# Nanobody edits against the PH domain of actin filament-associated protein 1-like 1

The target is the PH domain of human actin filament-associated protein 1-like 1.

Target sequence: EVPCCGYLNVLVNQGWKERWCRLKCNTLYFHKDHMDLRTHVNAIALQGCEVAPGFGPRHPFAFRILRNRQEVAILEASCSEDMGRWLGLLLVEMG

Starting nanobody, numbered sequentially along the chain: EVQLVESGGGVVQPGGSLRLSCAASGFTISDFVMYWYRQAAGIERELIASISPDGTTKYVDSVKGRFTISRDNSENTMYLQMNSLRAEDTGLYYCARPLTALWFDEFTSNPEYSYWGQGTLVTVSS

This is the structural model for those sequences.
């Protein structure tokens, strides 16, 4: 079974931060690491969102979550396979 | 076509007040953490205040109690009310928006990935 969690790099104002990401109930949750699941540092409700690959040439495994054509999040997977896994998971969850 | 335009800077005596404005276009200002920065000559740009989508404000210690960040969502504009101004407040003041709406810890500070205005100059001198 394809896991609905894993580490992603998340672009925030301070730069890229690694977060344990978990997809559940049309919501993407962000945690400091896989061992601290009791609380999350933030979450994205995926209602009305789209996902798109790409951000820039230095980040070939990055993708974006959009709402109303504005970037909600920019995320980076570890490789092309991991990126494809996340894109597929997000599309199914949003669908 | 994200744009940020600062205004309201000028020359003021110590102890005086100014109100800076940051007019935003191309996005809804209340969807993002918004920031004020300042830069004095020969010094790195300093984050001085933030306002989060939920309305939470934060300030660097040197301006607490003197500066107030706010926004007017109907005008899509952020403000910085600066009271009890001091000579060390002299500098170029910028507003900034992160690239994305997702935020974790909004009061840490060397943004590589932001949209910036051109800045408005504040000079505090007698």
């Amino acid at each position: 079974e394809v896991p609905c969690c894993g580490y992603l790099n998340v672009l925030v104002n301070q730069g890229w931060k690694e977060r344990w990401c978990r997809l559940k109930c049309n919501t993407l949750y962000f945690h400091k690491d896989h061992m601290d699941l009791r609380t999350h540092v933030n979450a994205i409700a995926l209602q009305g969102c789209e996902v798109a690959p790409g951000f820039g040439p230095r980040h070939p495994f990055a993708f974006r979550i959009l709402r109303n054509r504005q970037e909600v999040a920019i995320l980076e997977a570890s490789c092309s396979e991991d990126m494809g896994r996340w894109l597929g998971l997000l599309l199914v969850e949003m669908g | 076509e994200v744009q940020l335009v600062e205004s309201g800077g000028g020359v003021v005596q110590p102890g005086g007040s100014l109100r800076l404005s940051c007019a935003a276009s191309g996005f809804t200002i209340s969807d993002f953490v918004m920031y004020w920065y300042r830069q004095a000559a020969g010094i790195e740009r300093e984050l001085i205040a933030s306002i989060s989508p939920d309305g939470t404000t934060k300030y660097v210690d040197s301006v607490k109690g003197r500066f107030t960040i706010s926004r007017d969502n109907s005008e899509n504009t952020m403000y910085l009310q600066m009271n009890s101004l001091r000579a060390e407040d002299t500098g170029l003041y910028y507003c900034a928006r992160p690239l994305t709406a997702l935020w974790f810890d909004e009061f840490t500070s060397n943004p590589e990935y932001s949209y910036w205005g051109q800045g408005t100059l504040v000079t505090v001198s007698s």

All structures and binding effects described here come from computation rather than measurement.

## Mutant 1: P98I and T100A

In the binder's CDR3 loop, Pro98 grazes target Asn13, while Thr100 rests against the target strand from Glu71 to Ile74. What do P98I and T100A do together?

They are expected to reduce affinity greatly, and the starting design remains the parent sequence. No reliable bound arrangement emerges. Losing proline's rigidity or threonine's packing could be responsible, but the effects cannot be separated.

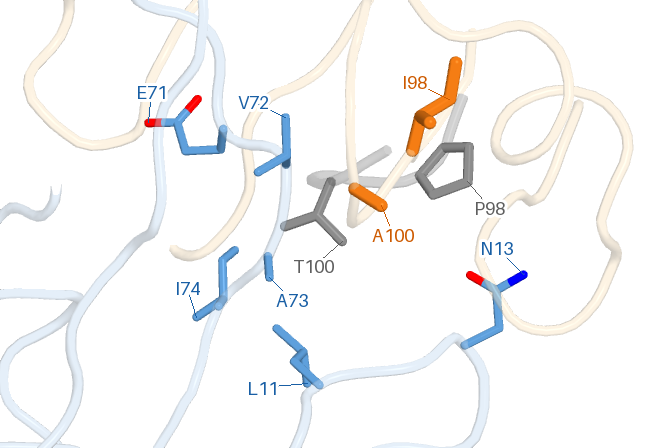
T100A and P98I, with old side chains in gray, new ones in orange, and target Leu11, Asn13 and Glu71 to Ile74 in blue. These views use one predicted model apiece and draw its polar contacts as dashes; the text counts only contacts that most of the models share.

## Mutant 2: F32Y

Binder Phe32, in CDR1, lightly contacts target Gln70 and Glu71. Does adding a hydroxyl through F32Y matter?

Predicted affinity is about the same, so the edit is not kept. Tyr32 hydrogen-bonds to target Gln70, and some CDR3 packing shifts. The new bond may simply replace one with water, yielding little net benefit.

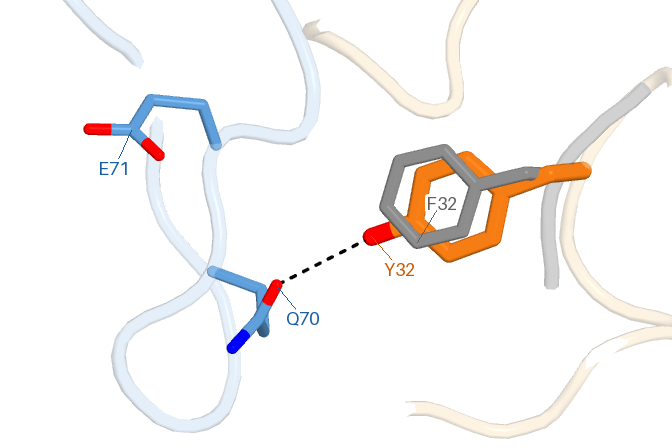
F32Y beside target Gln70 and Glu71.

## Mutant 3: L99I and W103Y

In CDR3, Leu99 lies against target Phe55, and the backbone of Trp103 hydrogen-bonds to target Asn42. How does a mutant with L99I and W103Y fare?

It is expected to be a stronger binder and becomes the parent sequence. Ile99 reaches target Ile74 as well as Phe55, and Tyr103 keeps the backbone bond. Binder Asn110 also gains a backbone bond with target Asn13. Both edits may help the loop settle, though this comparison cannot credit either alone.

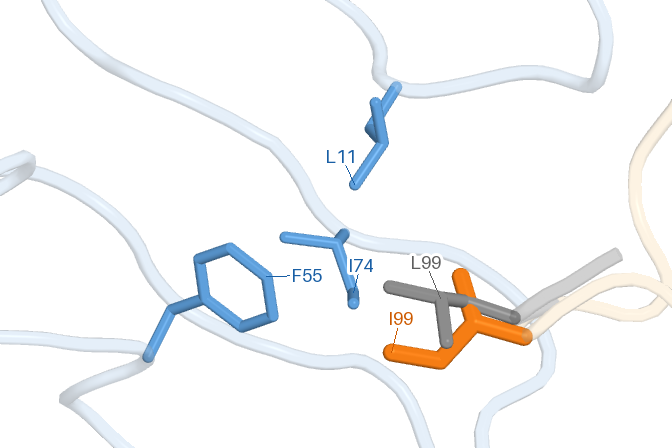
L99I with target Leu11, Phe55 and Ile74.

## Mutant 4: T100I

Binder Thr100 now hydrogen-bonds to the backbone of target Leu11, besides lying along Glu71 to Ile74. What follows from T100I?

A large drop in affinity is expected, and the edit is dropped. Ile100 keeps the strand contacts and adds target Val12, but has no hydroxyl to bond with. Hydrogen bonds from binder Arg97 to target Gln70 and from binder Ala101 to target Glu71 also disappear. The extra bulk probably displaces the loop.

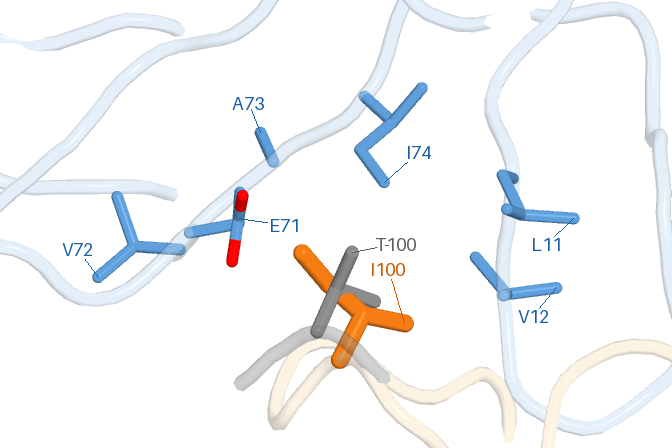
T100I among target Leu11, Val12 and Glu71 to Ile74.

## Mutant 5: L102F

Leu102 of CDR3 nestles among target Val12, Phe30, Asn42, Ile44 and Ala73, and its backbone pairs with that of Val72. What is the effect of L102F?

This mutant is expected to be a much weaker binder, so Leu102 stays. The nanobody cannot be placed on the target with confidence. Although the pocket is largely hydrophobic, it may be too tight for a rigid aromatic ring.

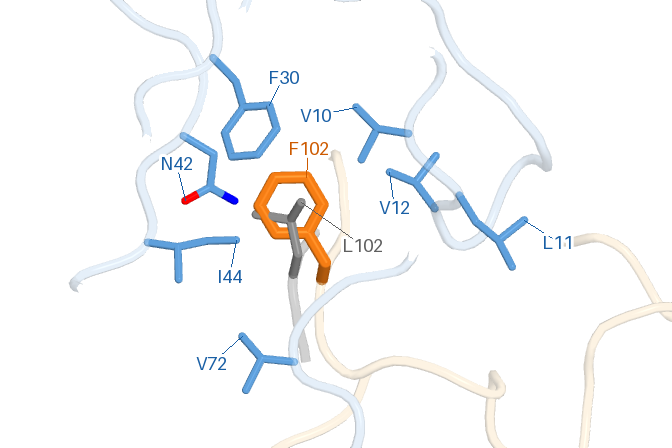
L102F with nearby target residues, including Val12, Phe30, Asn42 and Ile44.

## Mutant 6: G26M and L102G

The backbone of CDR1 Gly26 hydrogen-bonds to target Gln70, while binder Leu102 occupies the pocket by target Phe30 and Ile44. What happens when G26M adds a side chain and L102G removes one?

The pair is expected to reduce affinity sharply and is not retained. The modelled complex is too uncertain to read contacts from. An emptied pocket is a plausible cause, but methionine could also disturb CDR1.

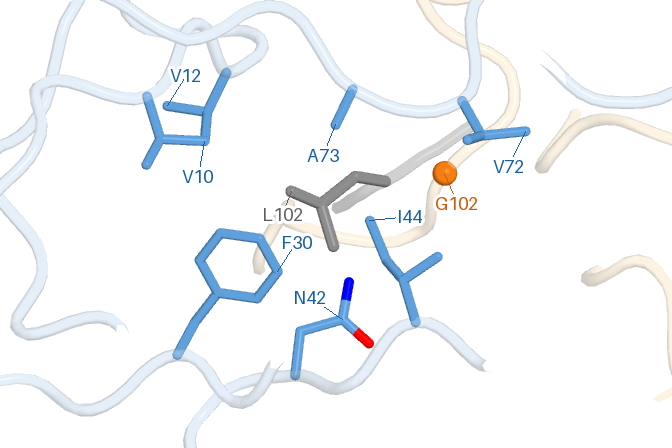
L102G amid target residues including Phe30, Ile44, Val72 and Ala73.

## Mutant 7: F104H and Y113R

In CDR3, Phe104 contacts target Val10, Val12, Arg19, Phe30, Val41 and Asn42, and Tyr113 meets target Leu11 and Phe55. How do F104H and Y113R affect binding?

Far weaker binding is predicted, leaving the parent sequence unchanged. His104 lies against target Gln14 and Lys17 instead, while Arg113 touches target Asn13 and bonds to its backbone. These more polar residues seem poorly suited to the hydrophobic surfaces their predecessors cover, though each edit's share is unknown.

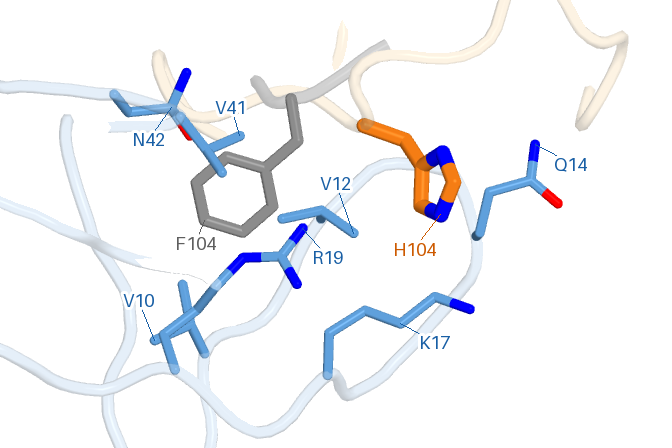
F104H with target residues including Val10, Val12, Gln14, Lys17 and Arg19.

## Mutant 8: R97Y

Arg97, at the start of CDR3, hydrogen-bonds to target Gln70. What comes of placing an aromatic ring here with R97Y?

The edit is expected to reduce affinity greatly and is discarded. No dependable binding position is found. Tyrosine probably cannot reproduce the flexible reach or charged, hydrogen-bonding tip of arginine.

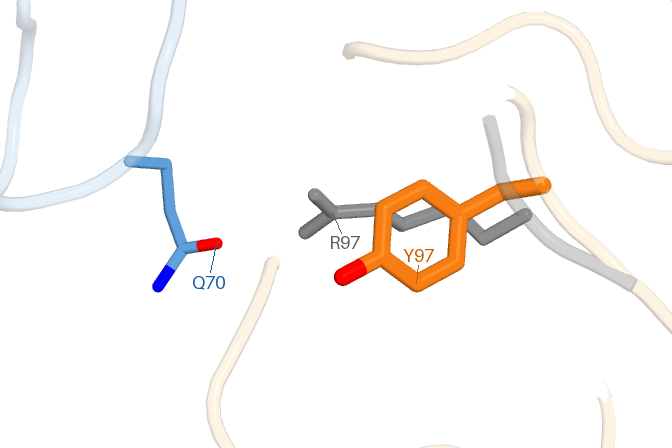
R97Y laid onto the parent sequence's pose, beside target Gln70.

## Mutant 9: I99L

Binder Ile99 sits against target Phe55 and Ile74. What does I99L do, restoring leucine while Tyr103 remains?

It is expected to leave affinity essentially unchanged, and the parent sequence keeps Ile99. Leu99 contacts target Phe55 but not Ile74. Either aliphatic side chain appears adequate, which points to W103Y as the likelier source of the gain in mutant 3.

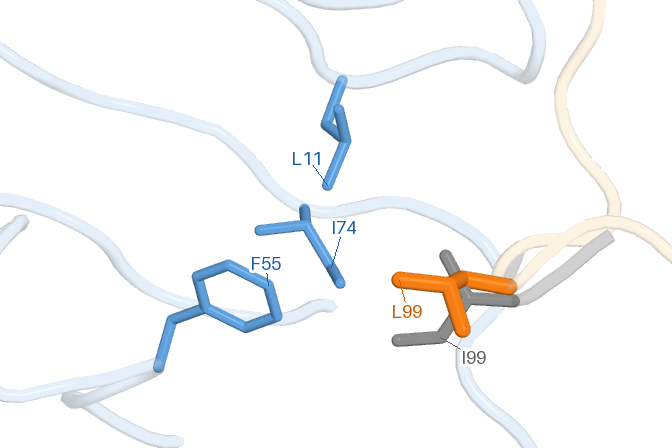
I99L near target Leu11, Phe55 and Ile74.

## Mutant 10: P111G

Pro111 in CDR3 makes no lasting contact with the target. Does P111G make a difference?

It is expected to enhance affinity and joins the parent sequence. Gly111 itself only brushes target Asn13, but its surroundings shift. Binder Ile99 gains target Leu11, binder Tyr113 trades target Phe55 for Gly15, and binder Asn110 loses its backbone bond with target Asn13. Removing proline's constraint may let the loop lie more comfortably on the target.

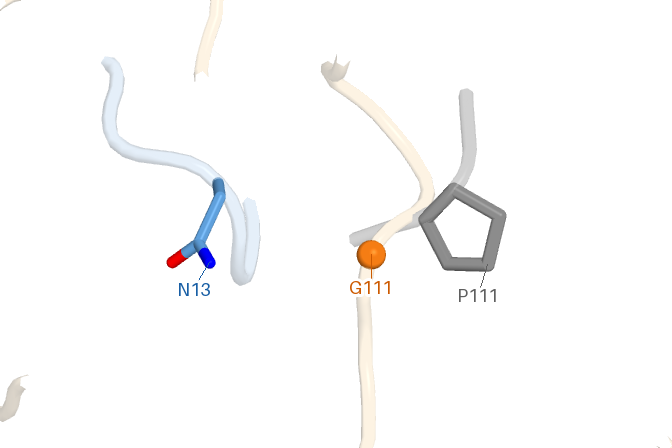
P111G next to target Asn13.

## Mutant 11: F32Y

In the current parent sequence, binder Phe32 leans on target Gln70. How does F32Y fare in this setting?

Again, no real change in affinity is expected, and Phe32 stays. Tyr32 only skims target Gln70 and Glu71. Binder Asn110 regains its backbone bond with target Asn13, while binder Gly26 loses its bond to target Gln70. Such small exchanges may cancel out.

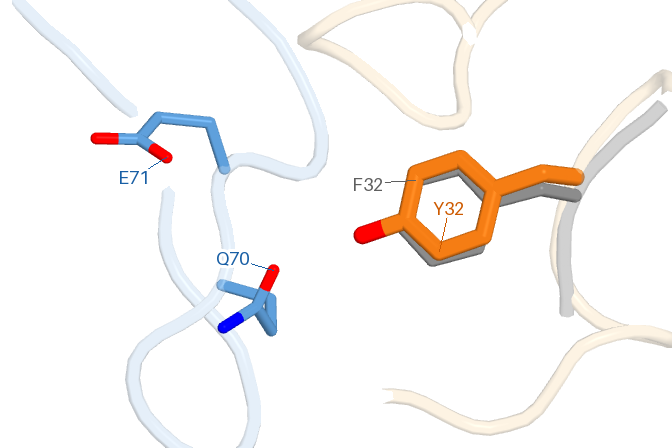
F32Y alongside target Gln70 and Glu71.

## Mutant 12: D105Y

Asp105 of CDR3 has only a glancing contact with target Gln14. What does exchanging its carboxylate for a ring through D105Y bring?

The mutant is expected to be a far weaker binder and is set aside. Tyr105 finds no consistent partner on the target. Among the shifts elsewhere, binder Glu106 gains a bond to target Gln14 and binder Phe27 leaves target Gln70. The contacts do not explain so large a loss, although aspartate might support the loop's shape.

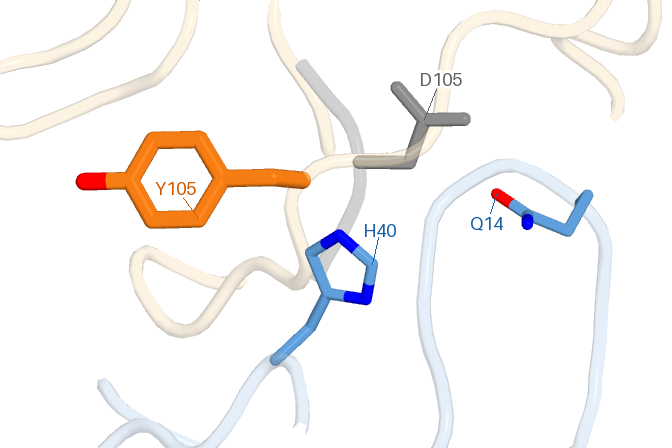
D105Y with target Gln14 and His40.

## Mutant 13: I99H and Y103I

Binder Ile99 now touches target Leu11 and Ile74, and binder Tyr103 bonds through its backbone to target Asn42. What results from I99H with Y103I?

Predicted affinity falls steeply, so neither edit is kept. His99 holds on to Leu11 but not Ile74, while Ile103 preserves the backbone bond. Binder Gly26, Phe27 and Arg97 all lose their interactions with target Gln70. A polar ring may fit badly at position 99, but losing the aromatic at 103 could also contribute.

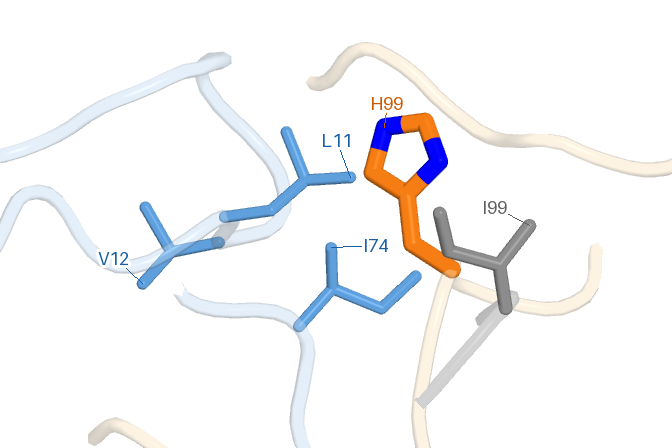
I99H near target Leu11, Val12 and Ile74.

## Mutant 14: R97L

Binder Arg97 still hydrogen-bonds to target Gln70 in the parent sequence. How does the aliphatic replacement R97L compare?

It is expected to be a much weaker binder, and Arg97 is retained. As with tyrosine, no trustworthy complex emerges. Leucine's side chain cannot hydrogen-bond, and both results suggest a need for arginine's long, charged side chain.

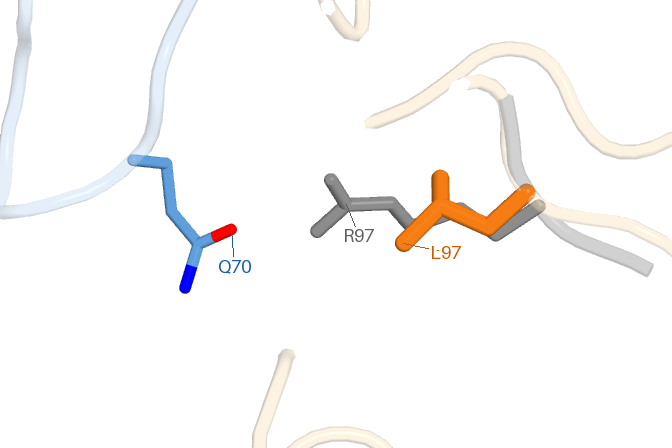
R97L beside target Gln70.

## Mutant 15: F32K

The ring of binder Phe32 rests on target Gln70. What happens when F32K substitutes a flexible, positively charged chain?

The edit is expected to reduce affinity severely and is not carried forward. The binder's placement becomes uncertain, so no new contacts can be assigned. Since tyrosine is tolerated, an aromatic ring probably matters here, either against the target or as support for the binder's loops.

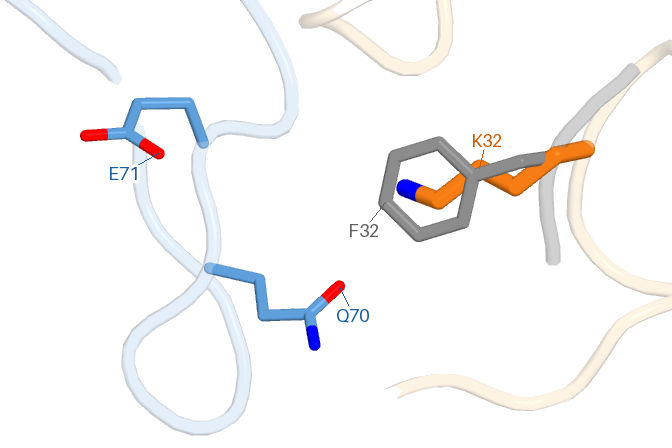
F32K with target Gln70 and Glu71.

## Mutant 16: Y103W

Binder Tyr103 engages target Asn42 through a backbone hydrogen bond. Does returning to tryptophan with Y103W change anything?

The reversal is expected to reduce affinity, so Tyr103 stays. This supports tyrosine's role in the gain of mutant 3. Trp103 makes the same backbone bond, leaving the difference unexplained by contacts, though the smaller ring may suit the loop better.

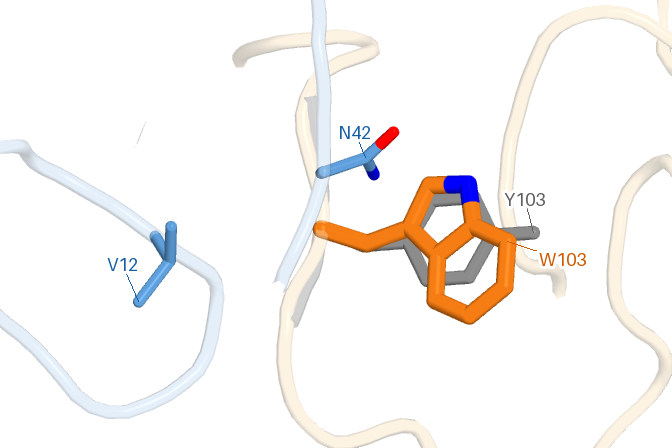
Y103W near target Val12 and Asn42.

## Mutant 17: T100L

Binder Thr100 lies along target Glu71, Val72, Ala73 and Ile74. What is the consequence of T100L?

A much weaker binder is expected, and the parent sequence stands. Leu100 gains target Leu11 but loses Val72. Binder Phe27 and Arg97 disengage from target Gln70, as does binder Pro98 from target Asn13. Like isoleucine, this larger, nonpolar side chain seems to unseat neighboring contacts.

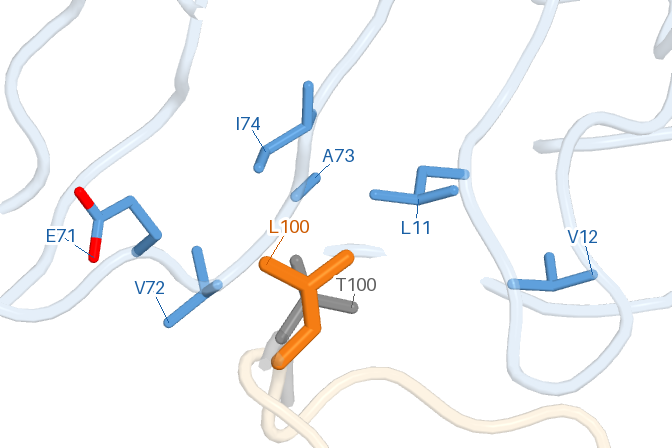
T100L among target Leu11, Val12 and Glu71 to Ile74.

## What the target wants from a binder

The best design overall is mutant 10, which carries L99I, W103Y and P111G and is expected to be a far stronger binder than the starting nanobody.

Final sequence: EVQLVESGGGVVQPGGSLRLSCAASGFTISDFVMYWYRQAAGIERELIASISPDGTTKYVDSVKGRFTISRDNSENTMYLQMNSLRAEDTGLYYCARPITALYFDEFTSNGEYSYWGQGTLVTVSS

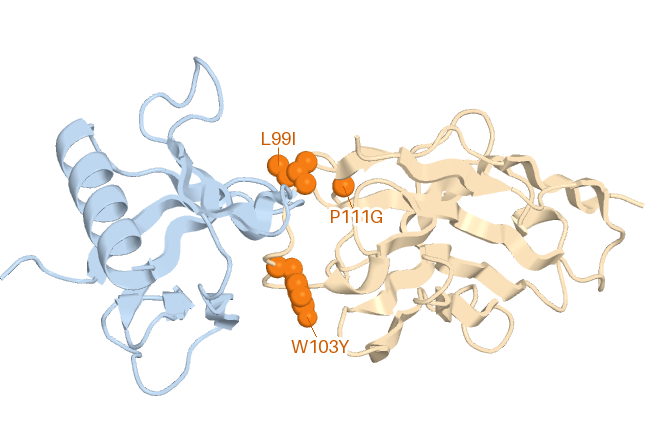
The whole final complex, with the target in pale blue, the binder in pale orange and side chains that differ from the start as orange spheres.

The predictions favor a CDR3 whose backbone pairs with target Glu71 and Val72 through binder Ala101 and Leu102. Around that pairing, they favor a small threonine at 100, leucine at 102 against target Phe30 and Ile44, and phenylalanine at 104 over target Val10, Val12 and Val41. Binder position 99 accepts isoleucine or leucine, and binder Tyr113 covers target Leu11. The evidence for Phe104 and Tyr113 comes from editing them together.

Near target Gln70, the preferred binder residues are arginine at 97 and phenylalanine or tyrosine at 32. Side chains with little direct contact matter too: tyrosine is favored at 103, aspartate at 105 and glycine at 111.

The predictions argue against larger hydrophobic residues at binder position 100, an aromatic ring at 102 or 105, lysine at 32 and replacing Arg97. More tentatively, they also disfavor putting more polar residues on the hydrophobic contacts at 99, 104 and 113.